# Mutating a minibinder against V-type ATP synthase subunit E

The target is V-type ATP synthase subunit E from Bacteroidota.

Target sequence: MDHKLVEITEKLFKEGIEKAENEKKELLDNAAKEAQQIIENAKQHAAEIITKANAESEEIQSRVNATLKLAGDNIMEKLKQDIKQLLKIKVVKQPIRESLSNAELTATLLTTIAQNIYKNETQQIVIHLNPQDEQKIKEAIQNKLQQVFQQEPVFLQDDTITSGFKIGIEGSNYNVGFTDADFNALVSQFLNAEIISLFNAE

Starting binder sequence: EKKIVIRILIRIALNLIKKASDSSDEEISELSKSFEEALESNDDDGYEKALEEFMEIANKKGGKNILYITLKVLAQILIHILKQ

Backbone model:
Amino acid sequence: MDHKLVEITEKLFKEGIEKAENEKKELLDNAAKEAQQIIENAKQHAAEIITKANAESEEIQSRVNATLKLAGDNIMEKLKQDIKQLLKIKVVKQPIRESLSNAELTATLLTTIAQNIYKNETQQIVIHLNPQDEQKIKEAIQNKLQQVFQQEPVFLQDDTITSGFKIGIEGSNYNVGFTDADFNALVSQFLNAEIISLFNAE
Amino acid sequence: EKKIVIRILIRIALNLIKKASDSSDEEISELSKSFEEALESNDDDGYEKALEEFMEIANKKGGKNILYITLKVLAQILIHILKQ
Repeated sequence: MDHKLVEITEKLFKEGIEKAENEKKELLDNAAKEAQQIIENAKQHAAEIITKANAESEEIQSRVNATLKLAGDNIMEKLKQDIKQLLKIKVVKQPIRESLSNAELTATLLTTIAQNIYKNETQQIVIHLNPQDEQKIKEAIQNKLQQVFQQEPVFLQDDTITSGFKIGIEGSNYNVGFTDADFNALVSQFLNAEIISLFNAE
Repeated sequence: EKKIVIRILIRIALNLIKKASDSSDEEISELSKSFEEALESNDDDGYEKALEEFMEIANKKGGKNILYITLKVLAQILIHILKQ
């Protein structure tokens, strides 16, 4: 009885220790497995955060570059408009006005128009001029008029004319204008295209 | 600055010449080529030669077409500017 009891007790004790060691091993293995899963999930989450941050950074950079390009294009367009305005007013308009105030040139222009439009006209030719230019132009064309006109033209003062002239026939409703305003209107019609051509002529 | 004025006005004159003429006109086509060559070289003598050639062609075509007369007036103004 004592030997058999001692043998059974030692067997139960050994089995109890083995069970406890196996349960301890399982608990530690499960804890290690869970810890590894937490680490792997954290690494995966960190990689996703980095990937998203890089994608957002690239998107922001692309939008900044597009905004800078648009701003640059707007500045260039404004510069072209400012250059167009300068050319219209100060560079092109003034030389034409000064040329149309020249009495010799005006006499030549009137002769050209008379020879091509009014050469055989029997009615009185009417020329509208700025009052300040009338006498000089009248003197410059005096000898030329008899070769082209059958009658000496009538000169009328027109304060609305800065430089140049208008020409027509007495009693007619139509005059042909060759004033600085007429040429300014002509220049304004084509100025944008010619400015673009000048920038591209390099 | 004078050269900028002349370049602008010559191109305007070319556009008006092309509007005033038949697009198949060989004299106008050759004149357009002369103006474009003068514009590329930016040569005052080239501009004046082309303007005088235009004046000769416009006189031959003649007539009472107000657009051709306006172009003759413009050419005379340009020659005056060139000689200043």

All structures and binding effects described here are computed predictions, not laboratory measurements.

## Trial 1: arginine 11 to glutamine, isoleucine 77 to threonine

Arg11, on the binder's first helix, forms a salt bridge with target Glu194 and a hydrogen bond to Ser197. Ile77, on its fourth helix, rests against target Phe183. The mutations are predicted to impair binding severely, leaving no reliable bound structure. Giving up a charge pair and a hydrophobic contact together may be too costly.

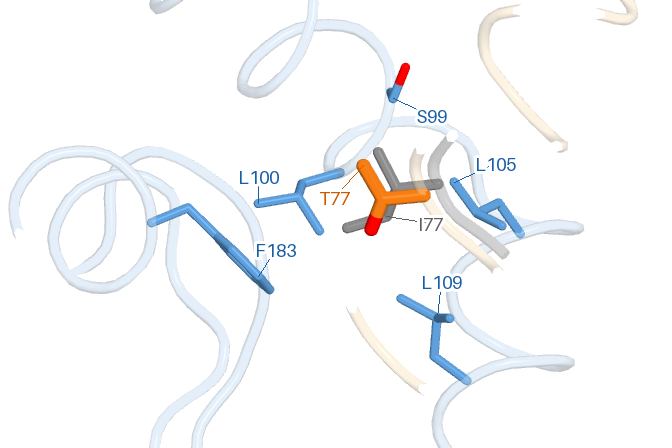
Isoleucine 77 to threonine, overlaid on the earlier pose, with the old side chain gray, the new one orange and target residues, including Leu100 and Phe183, blue. These views use one predicted model apiece and draw its polar contacts as dashes; the description keeps to bonds found in a majority of the models.

## Trial 2: leucine 16 to isoleucine, isoleucine 77 to leucine

Binder Leu16 touches target Leu186 and Phe190, while Ile77 meets target Phe183. Predicted binding falls sharply, and the binder cannot be placed with confidence. Both mutations preserve size and hydrophobicity, so side-chain branching probably matters at one or both sites.

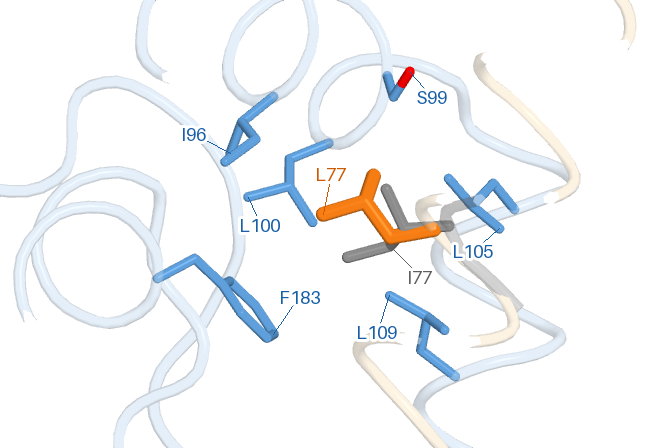
Isoleucine 77 to leucine, near target Ile96, Leu100 and Phe183.

## Trial 3: isoleucine 69 to methionine, threonine 70 to isoleucine

Binder Ile69 lies against target Asn116 and Ile117, and its neighbor Thr70 grazes target Phe178. Binding is predicted to stay about the same, so the starting sequence remains the working design. Met69 trades target Ile117 for Ile113, and Ile70 finds no lasting partner, suggesting contacts are rearranged without net benefit.

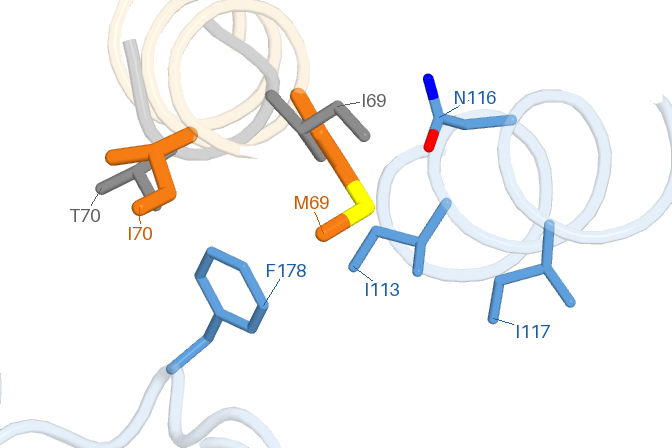
Isoleucine 69 to methionine and threonine 70 to isoleucine, near target Ile113, Asn116, Ile117 and Phe178.

## Trial 4: glutamine 76 to asparagine, isoleucine 77 to phenylalanine

Binder Gln76 contacts target Leu109 and hydrogen-bonds to Thr112, next to where Ile77 meets target Phe183. This pair is predicted to impair binding greatly, and no dependable complex emerges. The shorter amide may fall short of its partner, or the ring may crowd the interface.

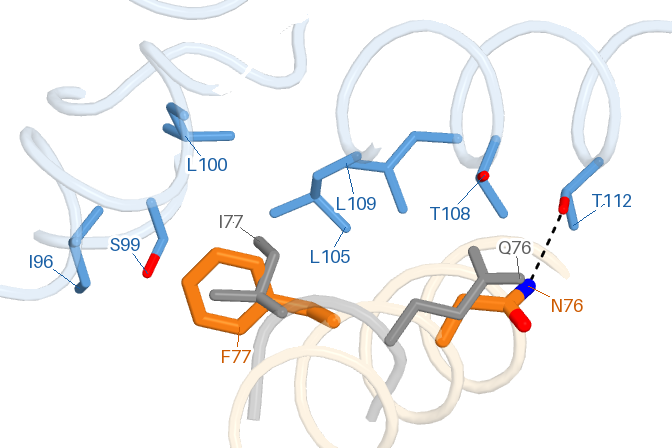
Glutamine 76 to asparagine and isoleucine 77 to phenylalanine, near target Leu100, Leu109 and Thr112.

## Trial 5: asparagine 15 to tryptophan, glutamine 76 to methionine

Both original binder residues are polar: Asn15 sits against target Phe190, and Gln76 against target Leu109 and Thr112. The mutations are predicted to improve binding greatly, and both enter the working design.

Trp15 spreads across target Gln189, Phe190 and Ala193, while Met76 lies along target Thr108, Leu109 and Thr112. Burying more nonpolar surface plausibly outweighs the lost hydrogen bond, though neither mutation can be credited alone.

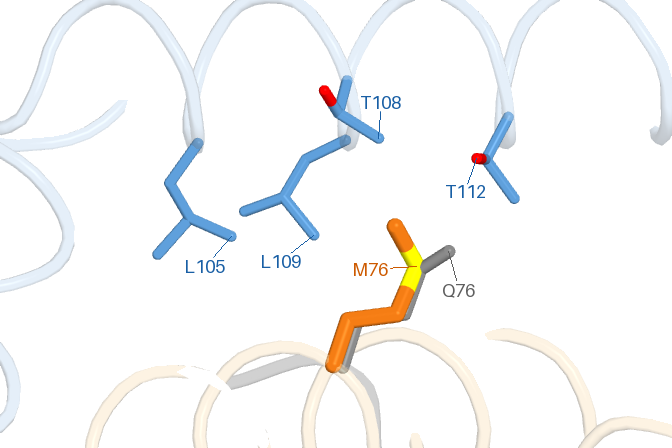
Glutamine 76 to methionine, near target Thr108, Leu109 and Thr112.

## Trial 6: valine 5 to isoleucine, histidine 80 to glutamate

In the working design, Val5 touches target Pro95, and His80 touches target Asn102 and Leu105. A large loss of binding is predicted, with no trustworthy pose to inspect. A carboxylate may be costly to bury beside that leucine, although the extra bulk at binder position 5 could contribute.

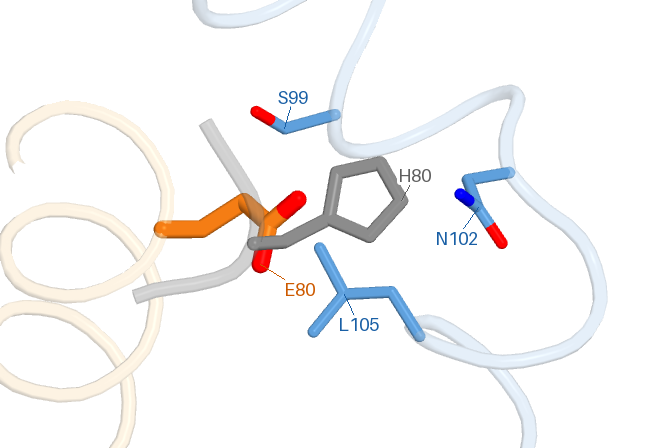
Histidine 80 to glutamate, near target Ser99, Asn102 and Leu105.

## Trial 7: glycine 62 to leucine, leucine 74 to phenylalanine

Gly62, in a binder loop, brushes target Asn116, and binder Leu74 just reaches target Phe183. Together the mutations are predicted to impair binding. Phe74 now packs against Phe183, while Leu62 makes no stable contact. The added packing does not explain the loss; perhaps the loop needs glycine's backbone freedom.

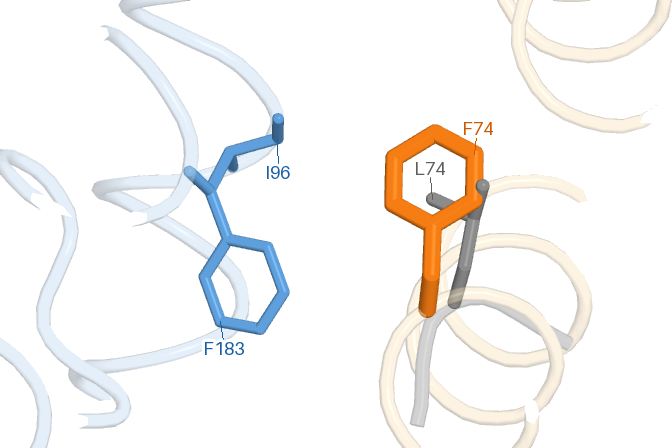
Leucine 74 to phenylalanine, near target Ile96 and Phe183.

## Trial 8: isoleucine 12 to phenylalanine, glycine 63 to methionine

Binder Ile12 nestles against target Leu186 and Phe190, and Gly63 skims target Asn116. Modelled binding is much weaker. Phe12 adds target Val187 and Met63 settles against Asn116, but binder Trp15 loses target Ala193. The new ring may disturb the tryptophan, which sits one helical turn away.

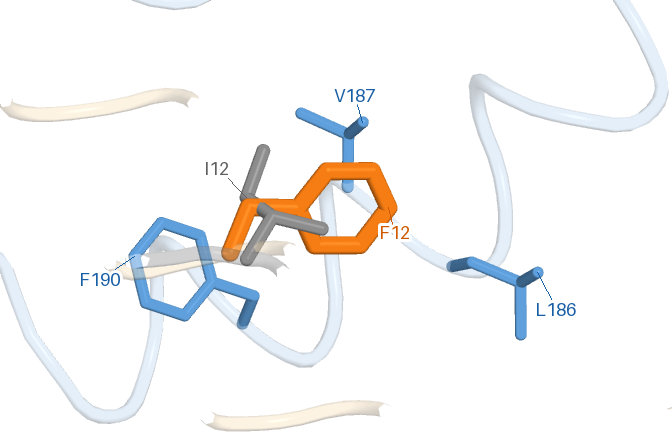
Isoleucine 12 to phenylalanine, near target Leu186, Val187 and Phe190.

## Trial 9: valine 73 to glutamine, leucine 74 to tyrosine

Binder Val73 contacts target Leu109 and Phe178, while Leu74 lightly touches target Phe183. Predicted binding is essentially unchanged, and neither mutation is kept. Gln73 meets target Leu109 and Ile113, and Tyr74 reaches both phenylalanines. Its aromatic packing may offset the cost of placing an amide among hydrophobic residues.

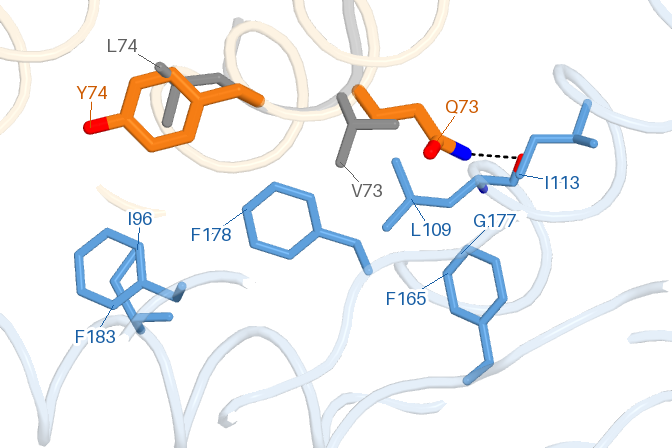
Valine 73 to glutamine and leucine 74 to tyrosine, near target Leu109, Ile113, Phe178 and Phe183.

## Trial 10: arginine 11 to histidine, isoleucine 77 to methionine

The working design's Arg11 leans on target Phe190, and its Ile77 on target Phe183. These substitutions are predicted to impair binding. Both contacts survive and Met77 adds target Ile96, so the contacts offer no clear explanation. Arginine's charge or isoleucine's more rigid shape may be missed.

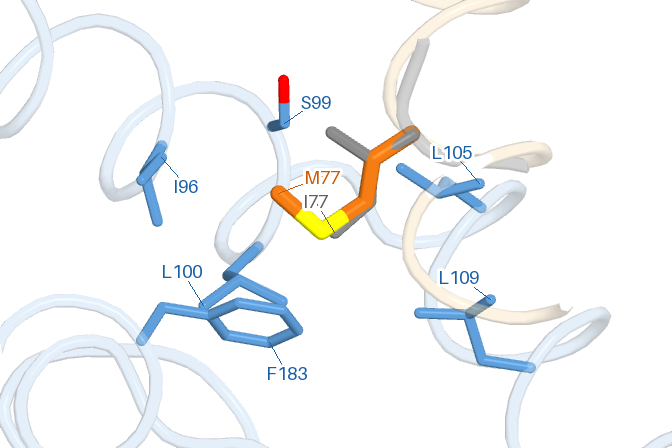
Isoleucine 77 to methionine, near target Ile96, Leu100 and Phe183.

## Trial 11: arginine 11 to glutamine, lysine 72 to arginine

Binder Arg11 rests on target Phe190, while Lys72 only grazes target Thr112 and Asn116. The prediction is for weaker binding. Arg72 gains a hydrogen bond to Asn116, but Gln11 makes only glancing contact with target Lys88 and Phe190. Every replacement of Arg11 so far accompanies a loss, suggesting that its long, charged side chain is useful.

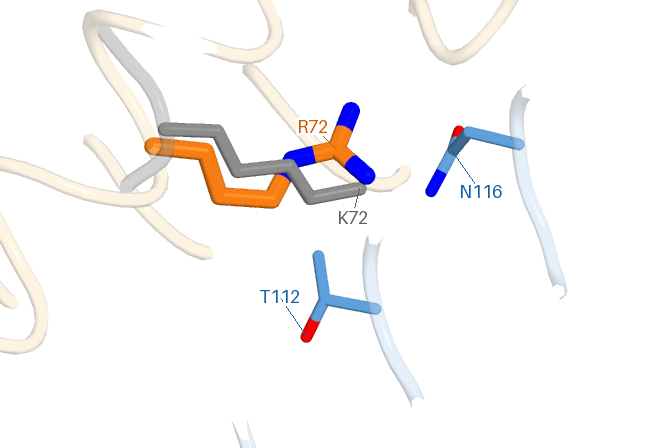
Lysine 72 to arginine, near target Thr112 and Asn116.

## Trial 12: isoleucine 12 to glycine, tryptophan 15 to tyrosine

Binder Ile12 covers target Leu186 and Phe190, and Trp15 spans target Gln189, Phe190 and Ala193. Shrinking both is predicted to impair binding. Gly12 scarcely reaches Phe190, Tyr15 holds no consistent contact, and binder Arg11 also leaves that ring. The patch probably ends up poorly covered, and glycine may loosen the helix.

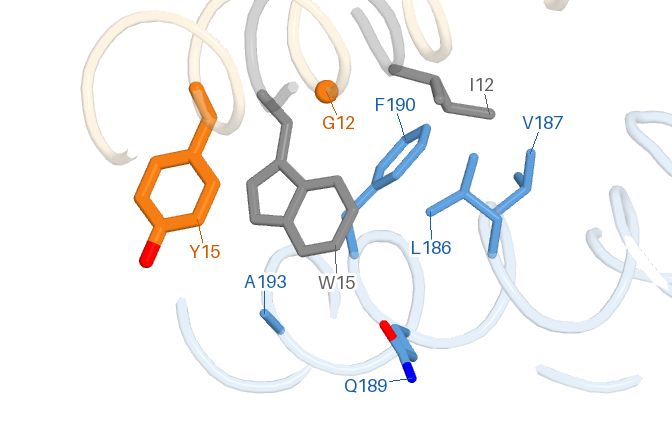
Isoleucine 12 to glycine and tryptophan 15 to tyrosine, near target Leu186, Phe190 and Ala193.

## Trial 13: leucine 9 to tyrosine, leucine 74 to alanine

Binder Leu9 sits against target Val91, and Leu74 brushes target Phe183. Computed binding deteriorates badly, with no convincing placement of the binder. Tyrosine may be too large or polar for its site, while alanine could leave a gap in the binder's own packing.

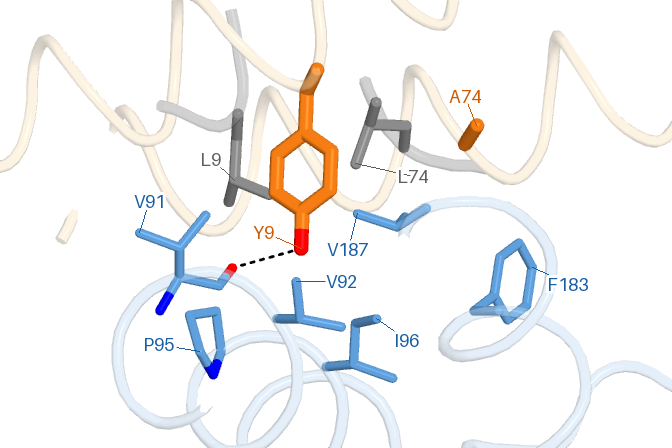
Leucine 9 to tyrosine and leucine 74 to alanine, near target Val91, Val92, Ile96 and Phe183.

## Trial 14: lysine 64 to glutamine, isoleucine 69 to proline

Lys64, in the binder loop, skims target Asn116 and Ile117, and binder Ile69 packs against the latter. The pair is predicted to impair binding severely and yields no reliable complex. Proline is the likelier cause, since it lacks the backbone amide hydrogen a helix uses and could distort the fourth helix.

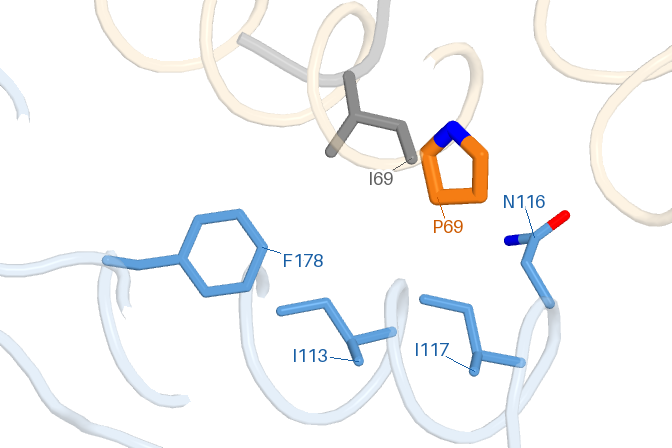
Isoleucine 69 to proline, near target Ile113, Asn116 and Ile117.

## Trial 15: leucine 16 to phenylalanine, glycine 63 to lysine

Binder Leu16 contacts target Leu186, and Gly63 lightly touches target Asn116. Predicted binding holds level, so the working design stands. Phe16 and Lys63 simply reproduce those contacts. This tolerance at position 63 hints that binder Phe12 is the greater problem in trial 8.

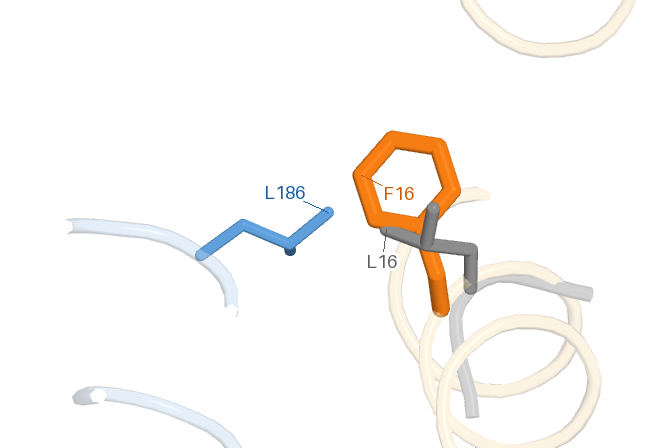
Leucine 16 to phenylalanine, beside target Leu186.

## Trial 16: leucine 16 to phenylalanine, glycine 62 to methionine

Binder Leu16 again starts on target Leu186, with Gly62 just reaching target Asn116. Here the mutations are predicted to impair binding greatly. Phe16 keeps its partner and Met62 finds none, while binder Val5, Ile8 and Leu9 lose contacts with target Pro95 or Val91. Because Phe16 is tolerated in trial 15, suspicion falls on replacing Gly62, consistent with trial 7.

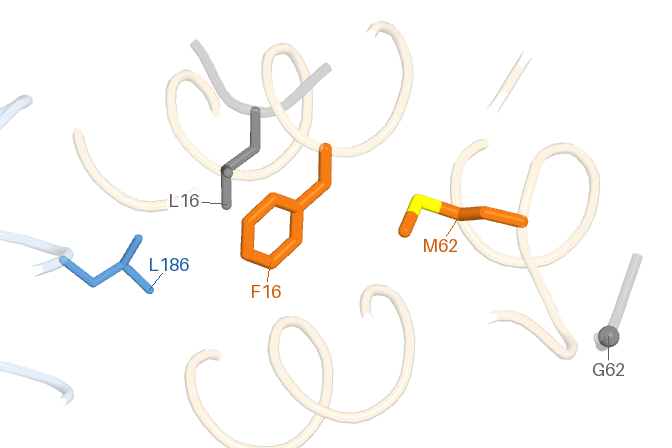
Leucine 16 to phenylalanine and glycine 62 to methionine, with target Leu186 and the old binder overlaid on the new pose.

## Trial 17: isoleucine 4 to methionine, lysine 72 to isoleucine

Binder Ile4 has no persistent target contact, and Lys72 only brushes target Thr112 and Asn116. The combination is predicted to improve binding, and both mutations join the working design.

Met4 reaches target Lys88 and Val91, while binder Ile8 and Leu9 shift from Val91 to target Val92. Ile72 merely grazes Thr112. Methionine's reach plausibly extends the interface, but removing the lysine's charge may also help.

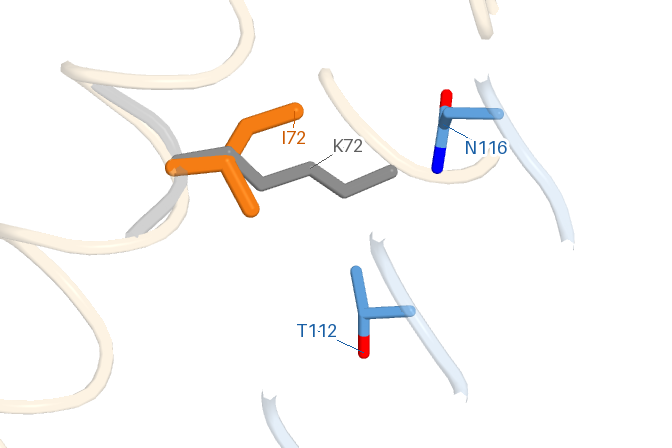
Lysine 72 to isoleucine, near target Thr112 and Asn116.

## Trial 18: isoleucine 8 to glutamate, histidine 80 to phenylalanine

Binder Ile8 lies against target Ile89 and Val92. Binder His80 hydrogen-bonds to target Ser99 and Asn102 and touches Leu105. Predicted binding drops steeply, leaving the bound arrangement uncertain. Either mutation could be responsible: glutamate brings charge to a hydrophobic patch, and phenylalanine cannot make histidine's hydrogen bonds.

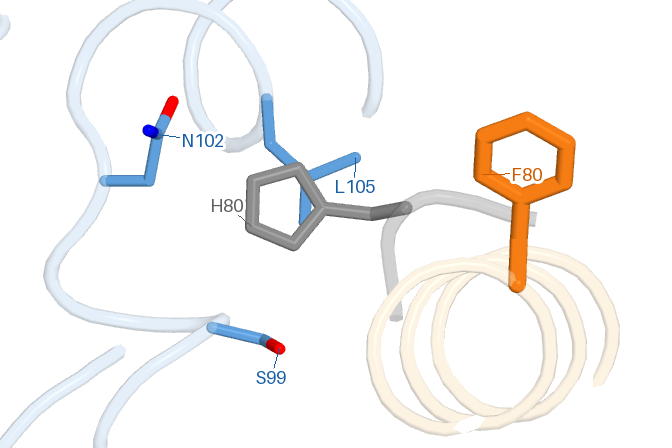
Histidine 80 to phenylalanine, overlaid on the earlier pose, near target Ser99, Asn102 and Leu105.

## The final design

The best design comes from trial 17 and carries isoleucine 4 to methionine, asparagine 15 to tryptophan, lysine 72 to isoleucine and glutamine 76 to methionine. Together they are predicted to improve binding greatly over the start, with a confidently modelled interface.

Final binder sequence: EKKMVIRILIRIALWLIKKASDSSDEEISELSKSFEEALESNDDDGYEKALEEFMEIANKKGGKNILYITLIVLAMILIHILKQ

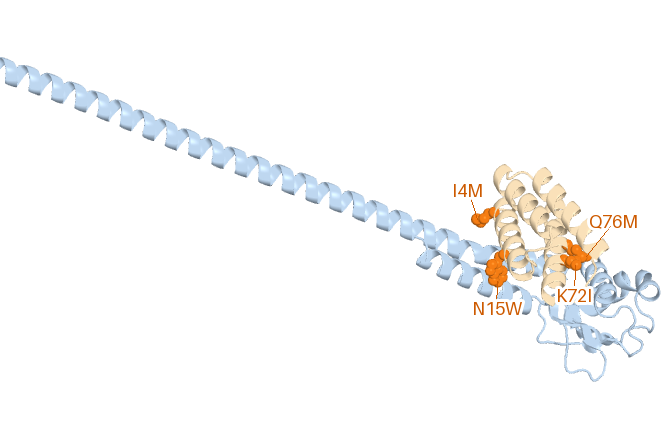
The final complex, with the target pale blue, the binder pale orange and the mutated side chains as orange spheres.

## What this target wants from a binder

The predictions favor two largely hydrophobic helical faces. On the binder's first helix, aliphatic Met4, Val5, Ile8 and Leu9 cover the target from Lys88 to Ile96. Around target Leu186 and Phe190, the preferred binder residues are a medium-sized Ile12, a broad Trp15 and leucine or phenylalanine at 16, with Arg11 forming a salt bridge to target Glu194.

On the fourth helix, nonpolar Ile69, Val73 and Met76 follow the target helix from Thr108 to Ile117, and branched Ile77 fits against target Leu100 and Phe183. Binder His80 supplies a polar ring for target Ser99 and Asn102.

The predictions argue against acidic residues at binder positions 8 and 80, proline within the fourth helix, large size changes at 12, and replacing Arg11, Gly62 or Ile77. Extra contacts alone do not ensure better predicted binding, and because every trial pairs two mutations, these single-position preferences remain inferences.